Q: What surface of the target, an amphibian phospholipase A2, does this 69-residue minibinder cover?

Target: MNALMLLTTVIVCTSWVAHGGLLEFGIMIYRVTQRNPLISYVAYGCHCGHNGRGAPKDEVDWCCHAHDCCFGRMNELGCRPKTQPYTYTYIDGNLTCTDPENEKPDAACARQICECDKEAALCFKKNDGKYQRKYTFYINLFCRGPKPQC

Starting binder: QPLYTEAELRAGLAEVAAKMAAVKAKIDSSDGDLAAQWEDVYESLEDQYRIVEQMFKDPNLDPDDYYNQ

Here is the predicted structure of the unmutated complex.
Amino acid sequence: MNALMLLTTVIVCTSWVAHGGLLEFGIMIYRVTQRNPLISYVAYGCHCGHNGRGAPKDEVDWCCHAHDCCFGRMNELGCRPKTQPYTYTYIDGNLTCTDPENEKPDAACARQICECDKEAALCFKKNDGKYQRKYTFYINLFCRGPKPQC
Amino acid sequence: QPLYTEAELRAGLAEVAAKMAAVKAKIDSSDGDLAAQWEDVYESLEDQYRIVEQMFKDPNLDPDDYYNQ
């Protein structure tokens, strides 16, 4: 691999880091669950991914419904949960959000969005034994029934 | 009354086909364990495609009942 290809690769990677939010969530999911989030969680059941339609299919899908609700609360506060960068540590299985909870808007958003993502990642880990491959890349057509309220 | 309209079933077939094409590209651009993971996804999508095909033939078919056979 020549120097130009290495430089291009680094630029693309650093551009993704600048987007924050969902990239950080994906990395957190990988660290906590050891599953590839772009395969296992990006389109699982009816609530993991962009779509929140119908009844959640299982416990993993319920983790995503709860995360969707958490992001909804962040939107109501004026935060931008898909793009807000945050900081956390994951040491000896302990996941800790480290942004301050003070009155500054960005720091408060970062902390709360991190807590949304932490709750979902730990929920996925807790329910890993119930993960069902048939719900991976599940189509929207099959998502029916009442959508639970938050 | 059927659970789905014909328009919904056609949209569902289009949705599955689009996902299958995207996953096929991932398989073709991967190798080893990663390609095997994408192949498992493709097999799941093939099952979903067959379910939608059966829903055209049986207007009362519930997808959850198919998985319970």

A: Mainly the target's stretch from R133 to R144, where basic side chains flank hydrophobic ones, along with I39 and K57. The binder meets it with two helices and the loops at either end. All structures and outcomes here are computed predictions, not measurements, and real binding may differ. Each trial is compared with the reference, the design leading at that point.

Q: Gain, loss or no change from D40F with S44T?

A: No change is predicted. On the binder's second helix, F40 lies against target R133 as the aspartate does, and T44 sits closer to target K134 than the serine. The extra bulk brings no evident benefit, so the start remains the reference.

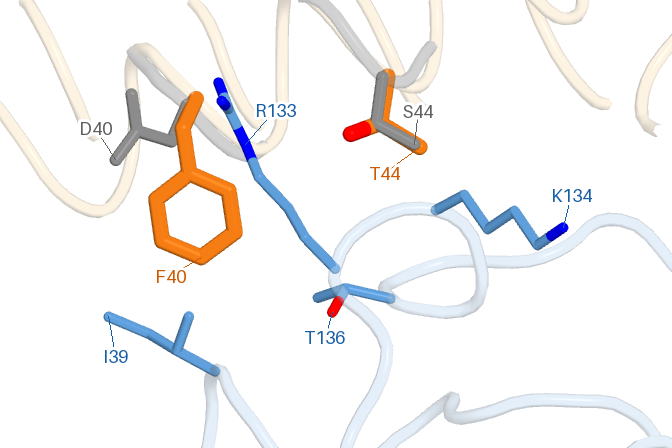
D40F and S44T near target I39, R133, K134 and T136, with old side chains gray, new ones orange and target residues blue. Only one of the repeated predictions is pictured each time, with dashes for its possible hydrogen bonds; the text goes by what most predictions agree on, which may be fewer bonds.

Q: How do L3F and I51A change binding?

A: They leave predicted binding about as is. In the binder's opening loop, F3 stays against target R144 and adds a backbone hydrogen bond to it. On the second helix, the smaller A51 still reaches target F142. Neither change is kept.

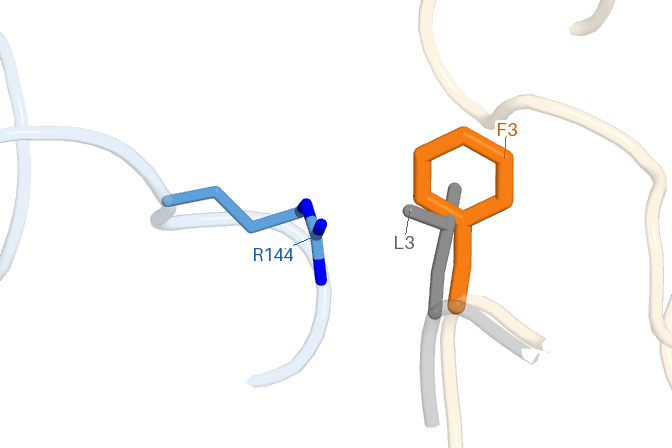
L3F beside target R144.

Q: If E43D and M55E were the only differences from the reference, would binding remain the same?

A: Yes, roughly, by prediction. These second-helix changes give up a faint contact from binder E43 to target R133 and a hydrophobic one from binder M55 to target F142. Neither contact seems essential here, and the reference stands.

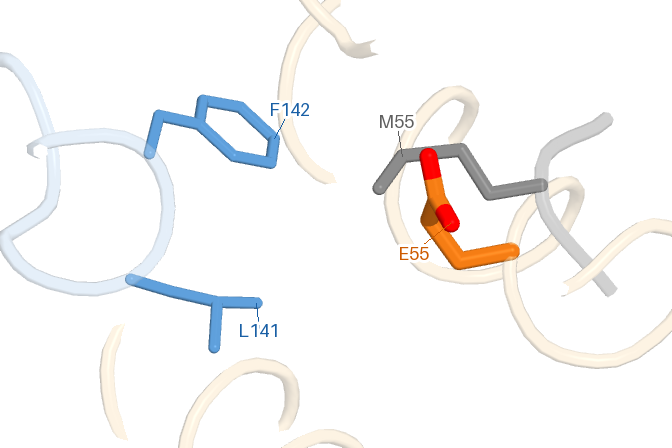
M55E near target L141 and F142.

Q: What happens to binding if we go with Q48D and I51T?

A: Predicted binding gets weaker. Binder Q48, midway along the second helix, hydrogen bonds to the target backbone at F137 and I139 while nestling among Y138, I139 and F142. D48 retains only the F142 contact, which T51 also keeps. Aspartate is shorter and lacks an amide donor, a plausible cause, though I51T may contribute.

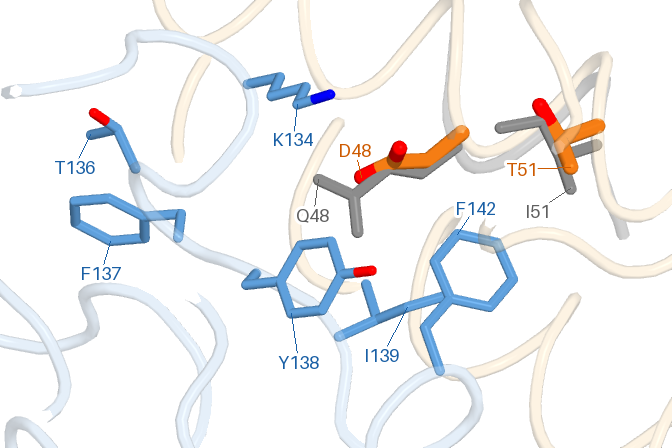
Q48D and I51T with target F137, Y138, I139 and F142.

Q: What's the binding outcome of L3W with W38Q?

A: A predicted reduction. Binder W3 preserves the contact with target R144. On the second helix, W38 spans target I39 and F137, whereas Q38 only grazes I39. Losing that broad hydrophobic cover is the likelier explanation.

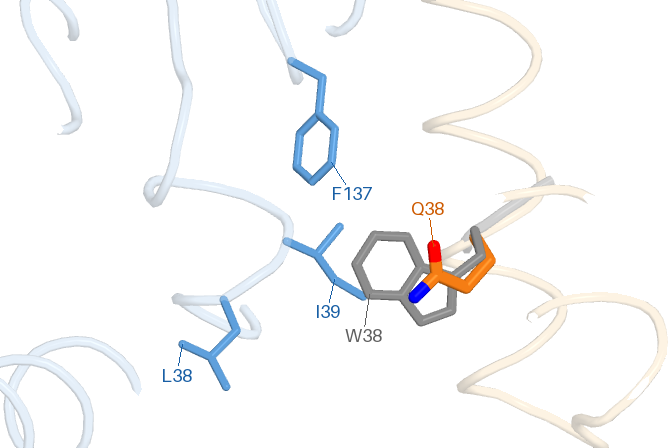
W38Q near target L38, I39 and F137.

Q: How would you evaluate the effect of S44N and Y67F on affinity?

A: Predicted affinity increases, and this becomes the reference. Binder N44 hydrogen bonds to the backbone of target R133, which the serine only brushes. In the binder's tail loop, F67 keeps contact with target K134, adds a backbone hydrogen bond to it, and reaches Y138 and F142, perhaps settling better without the hydroxyl. Binder D64 also gains a salt bridge with target R144. The trial cannot divide the credit between the changes.

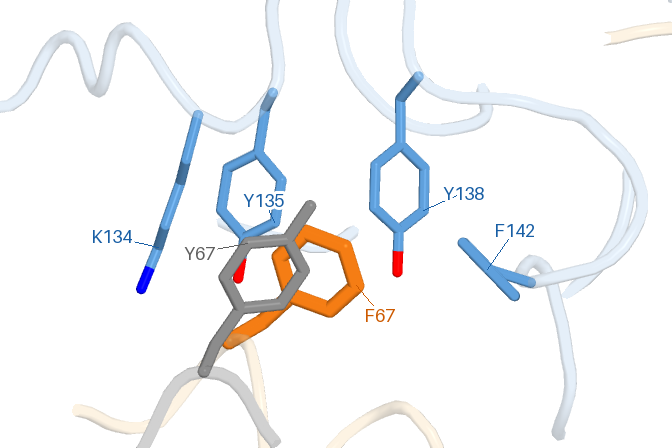
Y67F among target K134, Y135, Y138 and F142.

Q: Gain, loss or no change from L34Y with M55V?

A: A predicted loss. On the second helix, Y34 makes fuller contact with target I39, but V55 falls short of target F142. Binder Y4 also loses its hydrogen bonds to target L141 and R144, and binder N44 switches backbone partners. Since M55E is tolerated earlier, the missing F142 contact alone may not explain this.

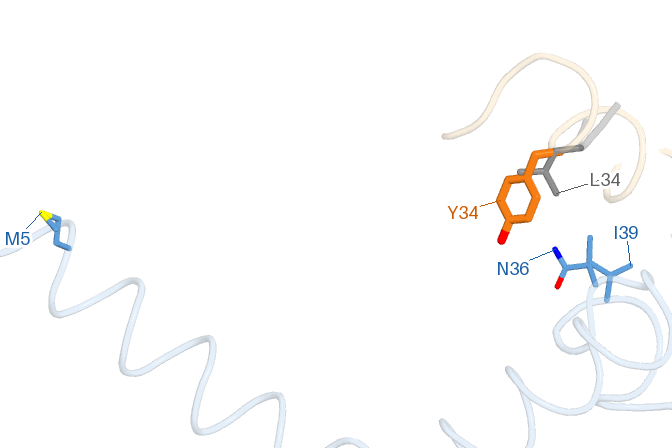
L34Y near target M5, N36 and I39.

Q: Briefly, how do Q48R and F67Y change binding?

A: They erode predicted binding severely. Binder R48 bonds to the target backbone at K134, T136 and F137 but lets go of I139. Binder Y67 retreats to touching only target K134, and the salt bridge from binder D64 to target R144 disappears. Arginine may be too long for the glutamine's niche, though both changes could cost something.

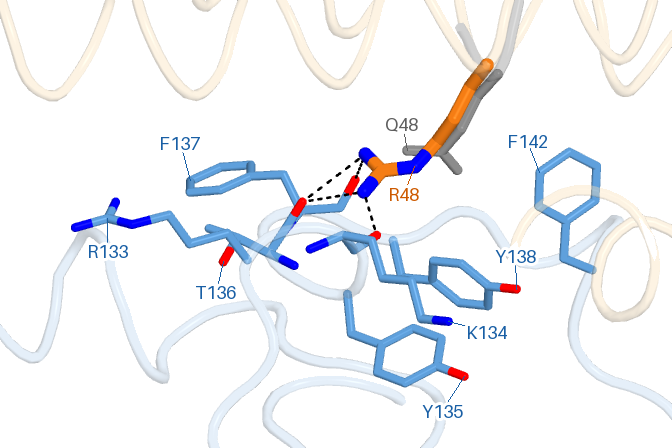
Q48R with target K134, T136, F137, Y138 and F142.

Q: With only V16I and Q48L added to the reference, would binding stay the same?

A: No, it is expected to decrease sharply. On the first helix, I16 touches target I139 as the valine does. Binder L48 has no side-chain donor for the target backbone and keeps only the contact with F142, while binder Y4 loses its hydrogen bonds too. This again suggests that position 48 needs its amide.

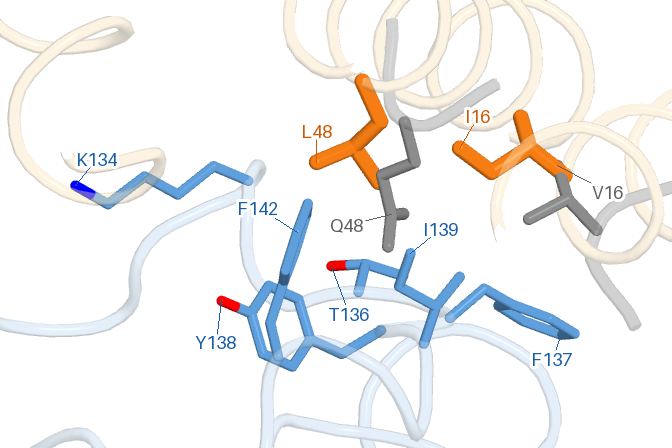
V16I and Q48L with target F137, Y138, I139 and F142.

Q: What happens to binding with V16A and N68L?

A: It improves in the prediction, and both changes join the reference. The local contacts don't explain it: binder A16 draws back from target I139, and L68, in the tail, loses a faint contact with target K134. Elsewhere, new hydrogen bonds reach the target backbone, from binder E15 to L141 and from binder N44 to K134 and T136. The binder may be settling differently, although it sheds salt bridges to target R144 and the backbone bond between its F67 and target K134.

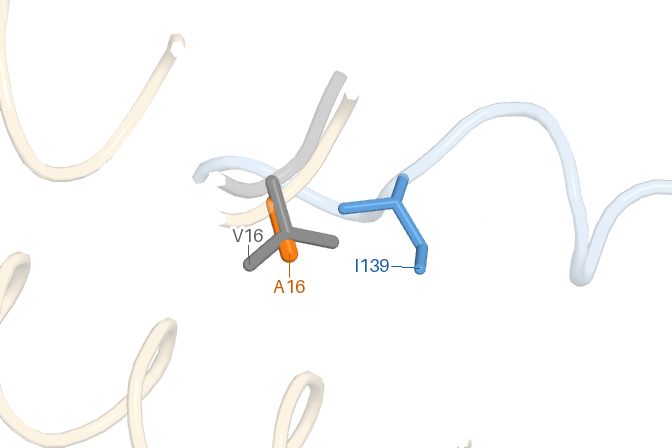
V16A beside target I139.

Q: What's the binding outcome of Q37E with F67Y?

A: A reduction in modelled binding. On the second helix, E37 still rests against target I39, while binder Y67 holds target K134 but loses Y138. Tyrosine repeatedly misses that aromatic neighbor, which argues for phenylalanine, though the new charge at 37 may also matter.

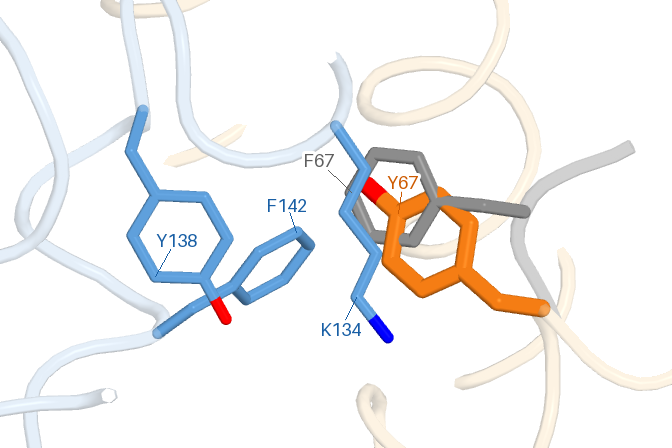
F67Y near target K134, Y138 and F142.

Q: What effect do E8Q and Q37R have on affinity?

A: No discernible effect is predicted. Position 8, on the first helix, only skims target L141 either way. Binder R37 maintains contact with target I39 and adds a hydrogen bond to S40 without apparent reward. The reference is unchanged.

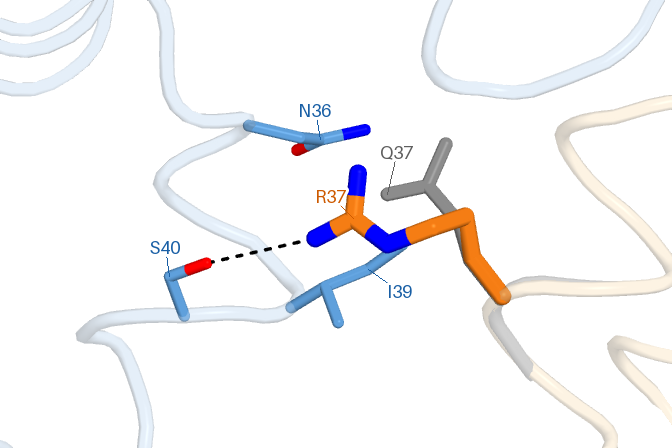
Q37R near target N36, I39 and S40.

Q: Gain, loss or no change from E15L with F67M?

A: A loss is expected. On the first helix, E15 lies along target I139 and N140 and hydrogen bonds to the backbone of N140 and L141; leucine does none of this. Binder M67 still meets target K134 and Y138, but binder N44 and D64 lose hydrogen bonds to K134. The missing carboxylate is a likely cause, though it is not tested alone.

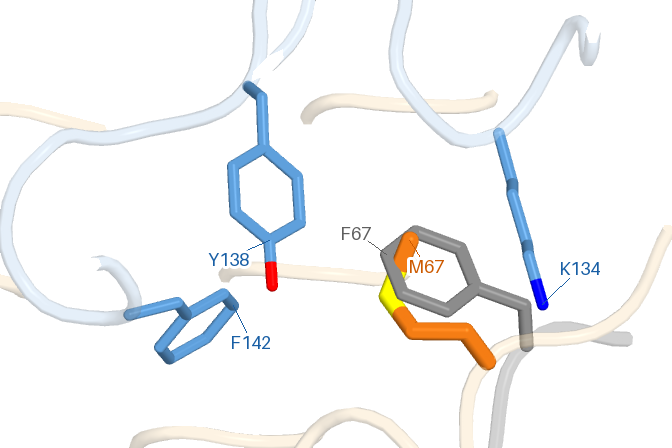
F67M near target K134, Y138 and F142.

Q: What do E8L and K19F do to binding?

A: They erode predicted binding. Both sit on the first helix, where L8 stays at the fringe of target L141 and F19 gains contact with target F137 and I139. Binder D64, meanwhile, loses its backbone bond to target K134 and its close fit against Y135. The added ring may come at the expense of fit elsewhere.

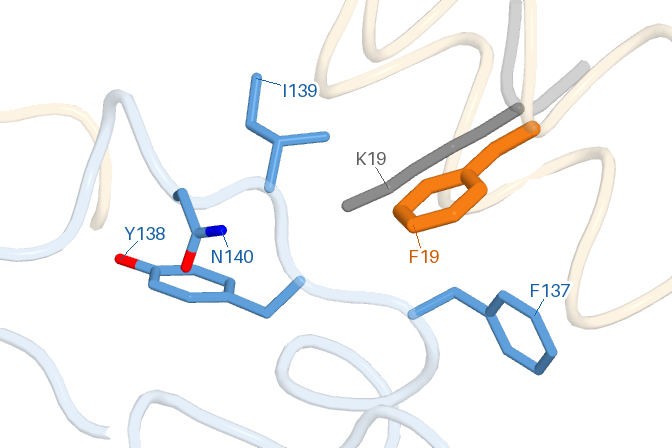
K19F with target F137, Y138, I139 and N140.

Q: If D64E and D65E were the only differences, would binding hold steady?

A: No, it is predicted to decrease. In the tail loop, D64 forms a salt bridge with target K57 and hydrogen bonds with K134, Y135 and Y138. E64 keeps only K57 and Y138, and position 65 has no lasting target contact either way. With charge preserved, side-chain length at 64 probably matters.

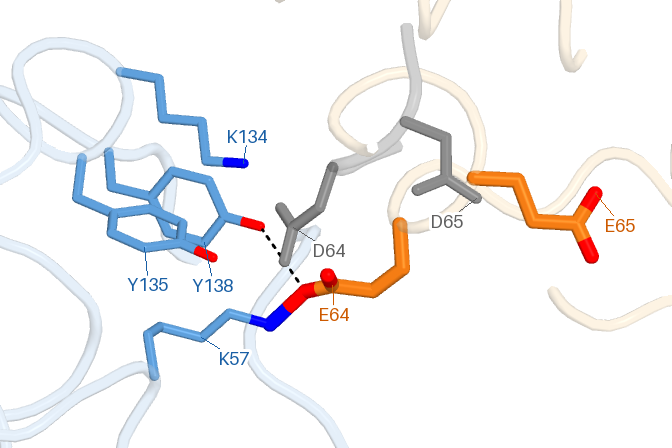
D64E and D65E with target K57, K134, Y135 and Y138.

Q: What happens if we go with Y4M and P63M?

A: Predicted binding gets much weaker. In the opening loop, M4 still touches target L141 and R144 but lacks tyrosine's hydrogen bond to the L141 backbone. In the tail, M63 loses proline's contact with target F142, and neighboring D64 loses part of its network. Disturbing both loops together may explain the size of the drop.

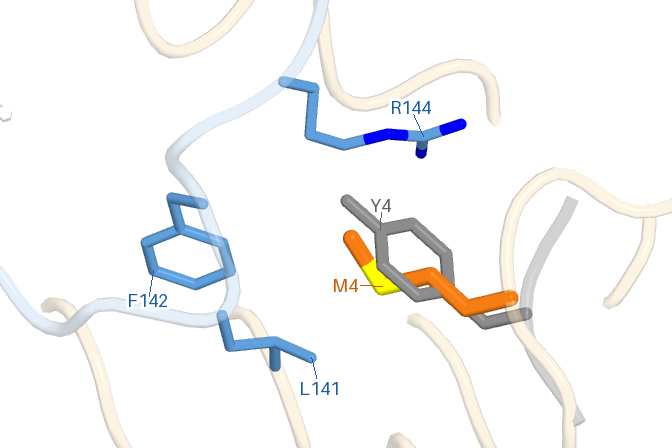
Y4M near target L141, F142 and R144, with the old binder laid onto the new pose.

Q: What's the binding outcome of P63S with D64A?

A: A computed reduction. Neither new residue holds the target, so the proline's contact with target F142 and the aspartate's whole polar network vanish. Binder N44 also loses its bonds to the target backbone at K134 and T136. This part of the tail appears to act as an anchor.

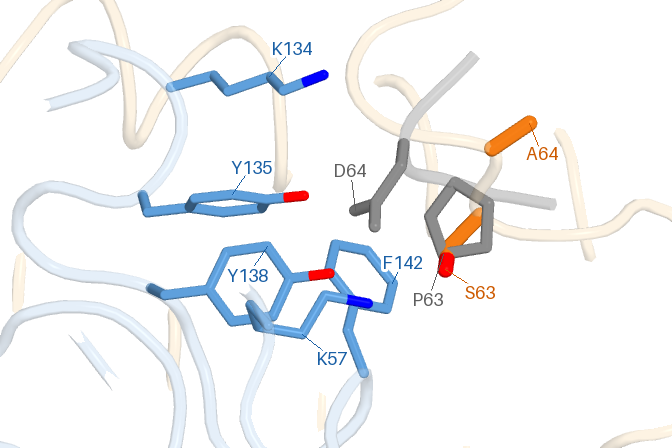
P63S and D64A with target K57, K134, Y135, Y138 and F142.

Q: How do you evaluate L3W and L45I for affinity?

A: There is no discernible effect on predicted affinity, and neither is kept. Binder W3 turns a glancing contact with target R144 into a closer one with a backbone hydrogen bond. On the second helix, I45 meets target F137 as leucine does. Tolerance of L3W here supports W38Q as the cause of their earlier joint loss.

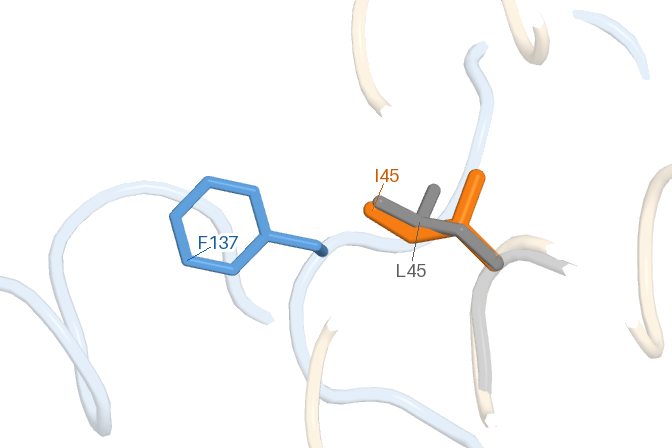
L45I beside target F137, with the old binder laid onto the new pose.

Q: Which design comes out best overall?

A: The one carrying V16A, S44N, Y67F and N68L. It is predicted to bind far better than the start, with a confidently modelled interface.

Its sequence: QPLYTEAELRAGLAEAAAKMAAVKAKIDSSDGDLAAQWEDVYENLEDQYRIVEQMFKDPNLDPDDYFLQ

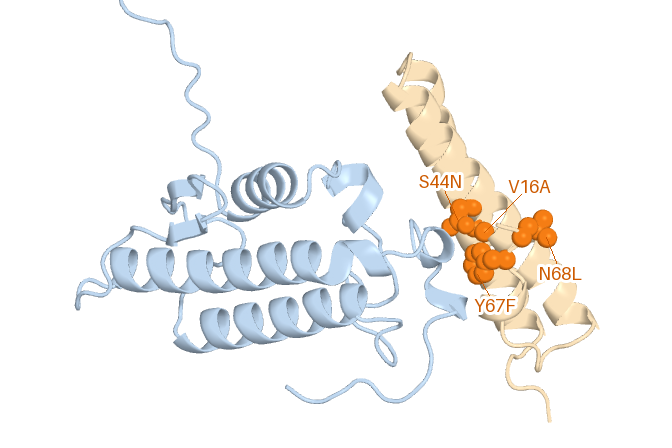
The whole final complex, with the target pale blue, the binder pale orange and the side chains changed by V16A, S44N, Y67F and N68L as orange spheres.

Q: What does this target want from a binder?

A: The predictions favor polar side chains that reach its exposed backbone, surrounded by hydrophobic cover. Because the changes come in pairs, each position's role is an inference. On the binder, that means glutamine at 48, asparagine at 44, glutamate at 15 and tyrosine at 4 for backbone hydrogen bonds, plus a short aspartate at 64 facing target K57. For cover, they favor tryptophan at 38 over target I39 and F137, phenylalanine at 67 against target K134 and Y138, and proline at 63 beside target F142. A small residue at 16 does well alongside leucine at 68, while positions 3, 40 and 43 appear more forgiving.

The predictions discourage replacing binder Q48, lengthening or removing the acid at 64, restoring tyrosine at 67, and trading backbone-bonding groups for hydrophobic ones. Extra aromatic bulk at 3, 19, 34 or 40 brings no predicted gain in the pairs tried.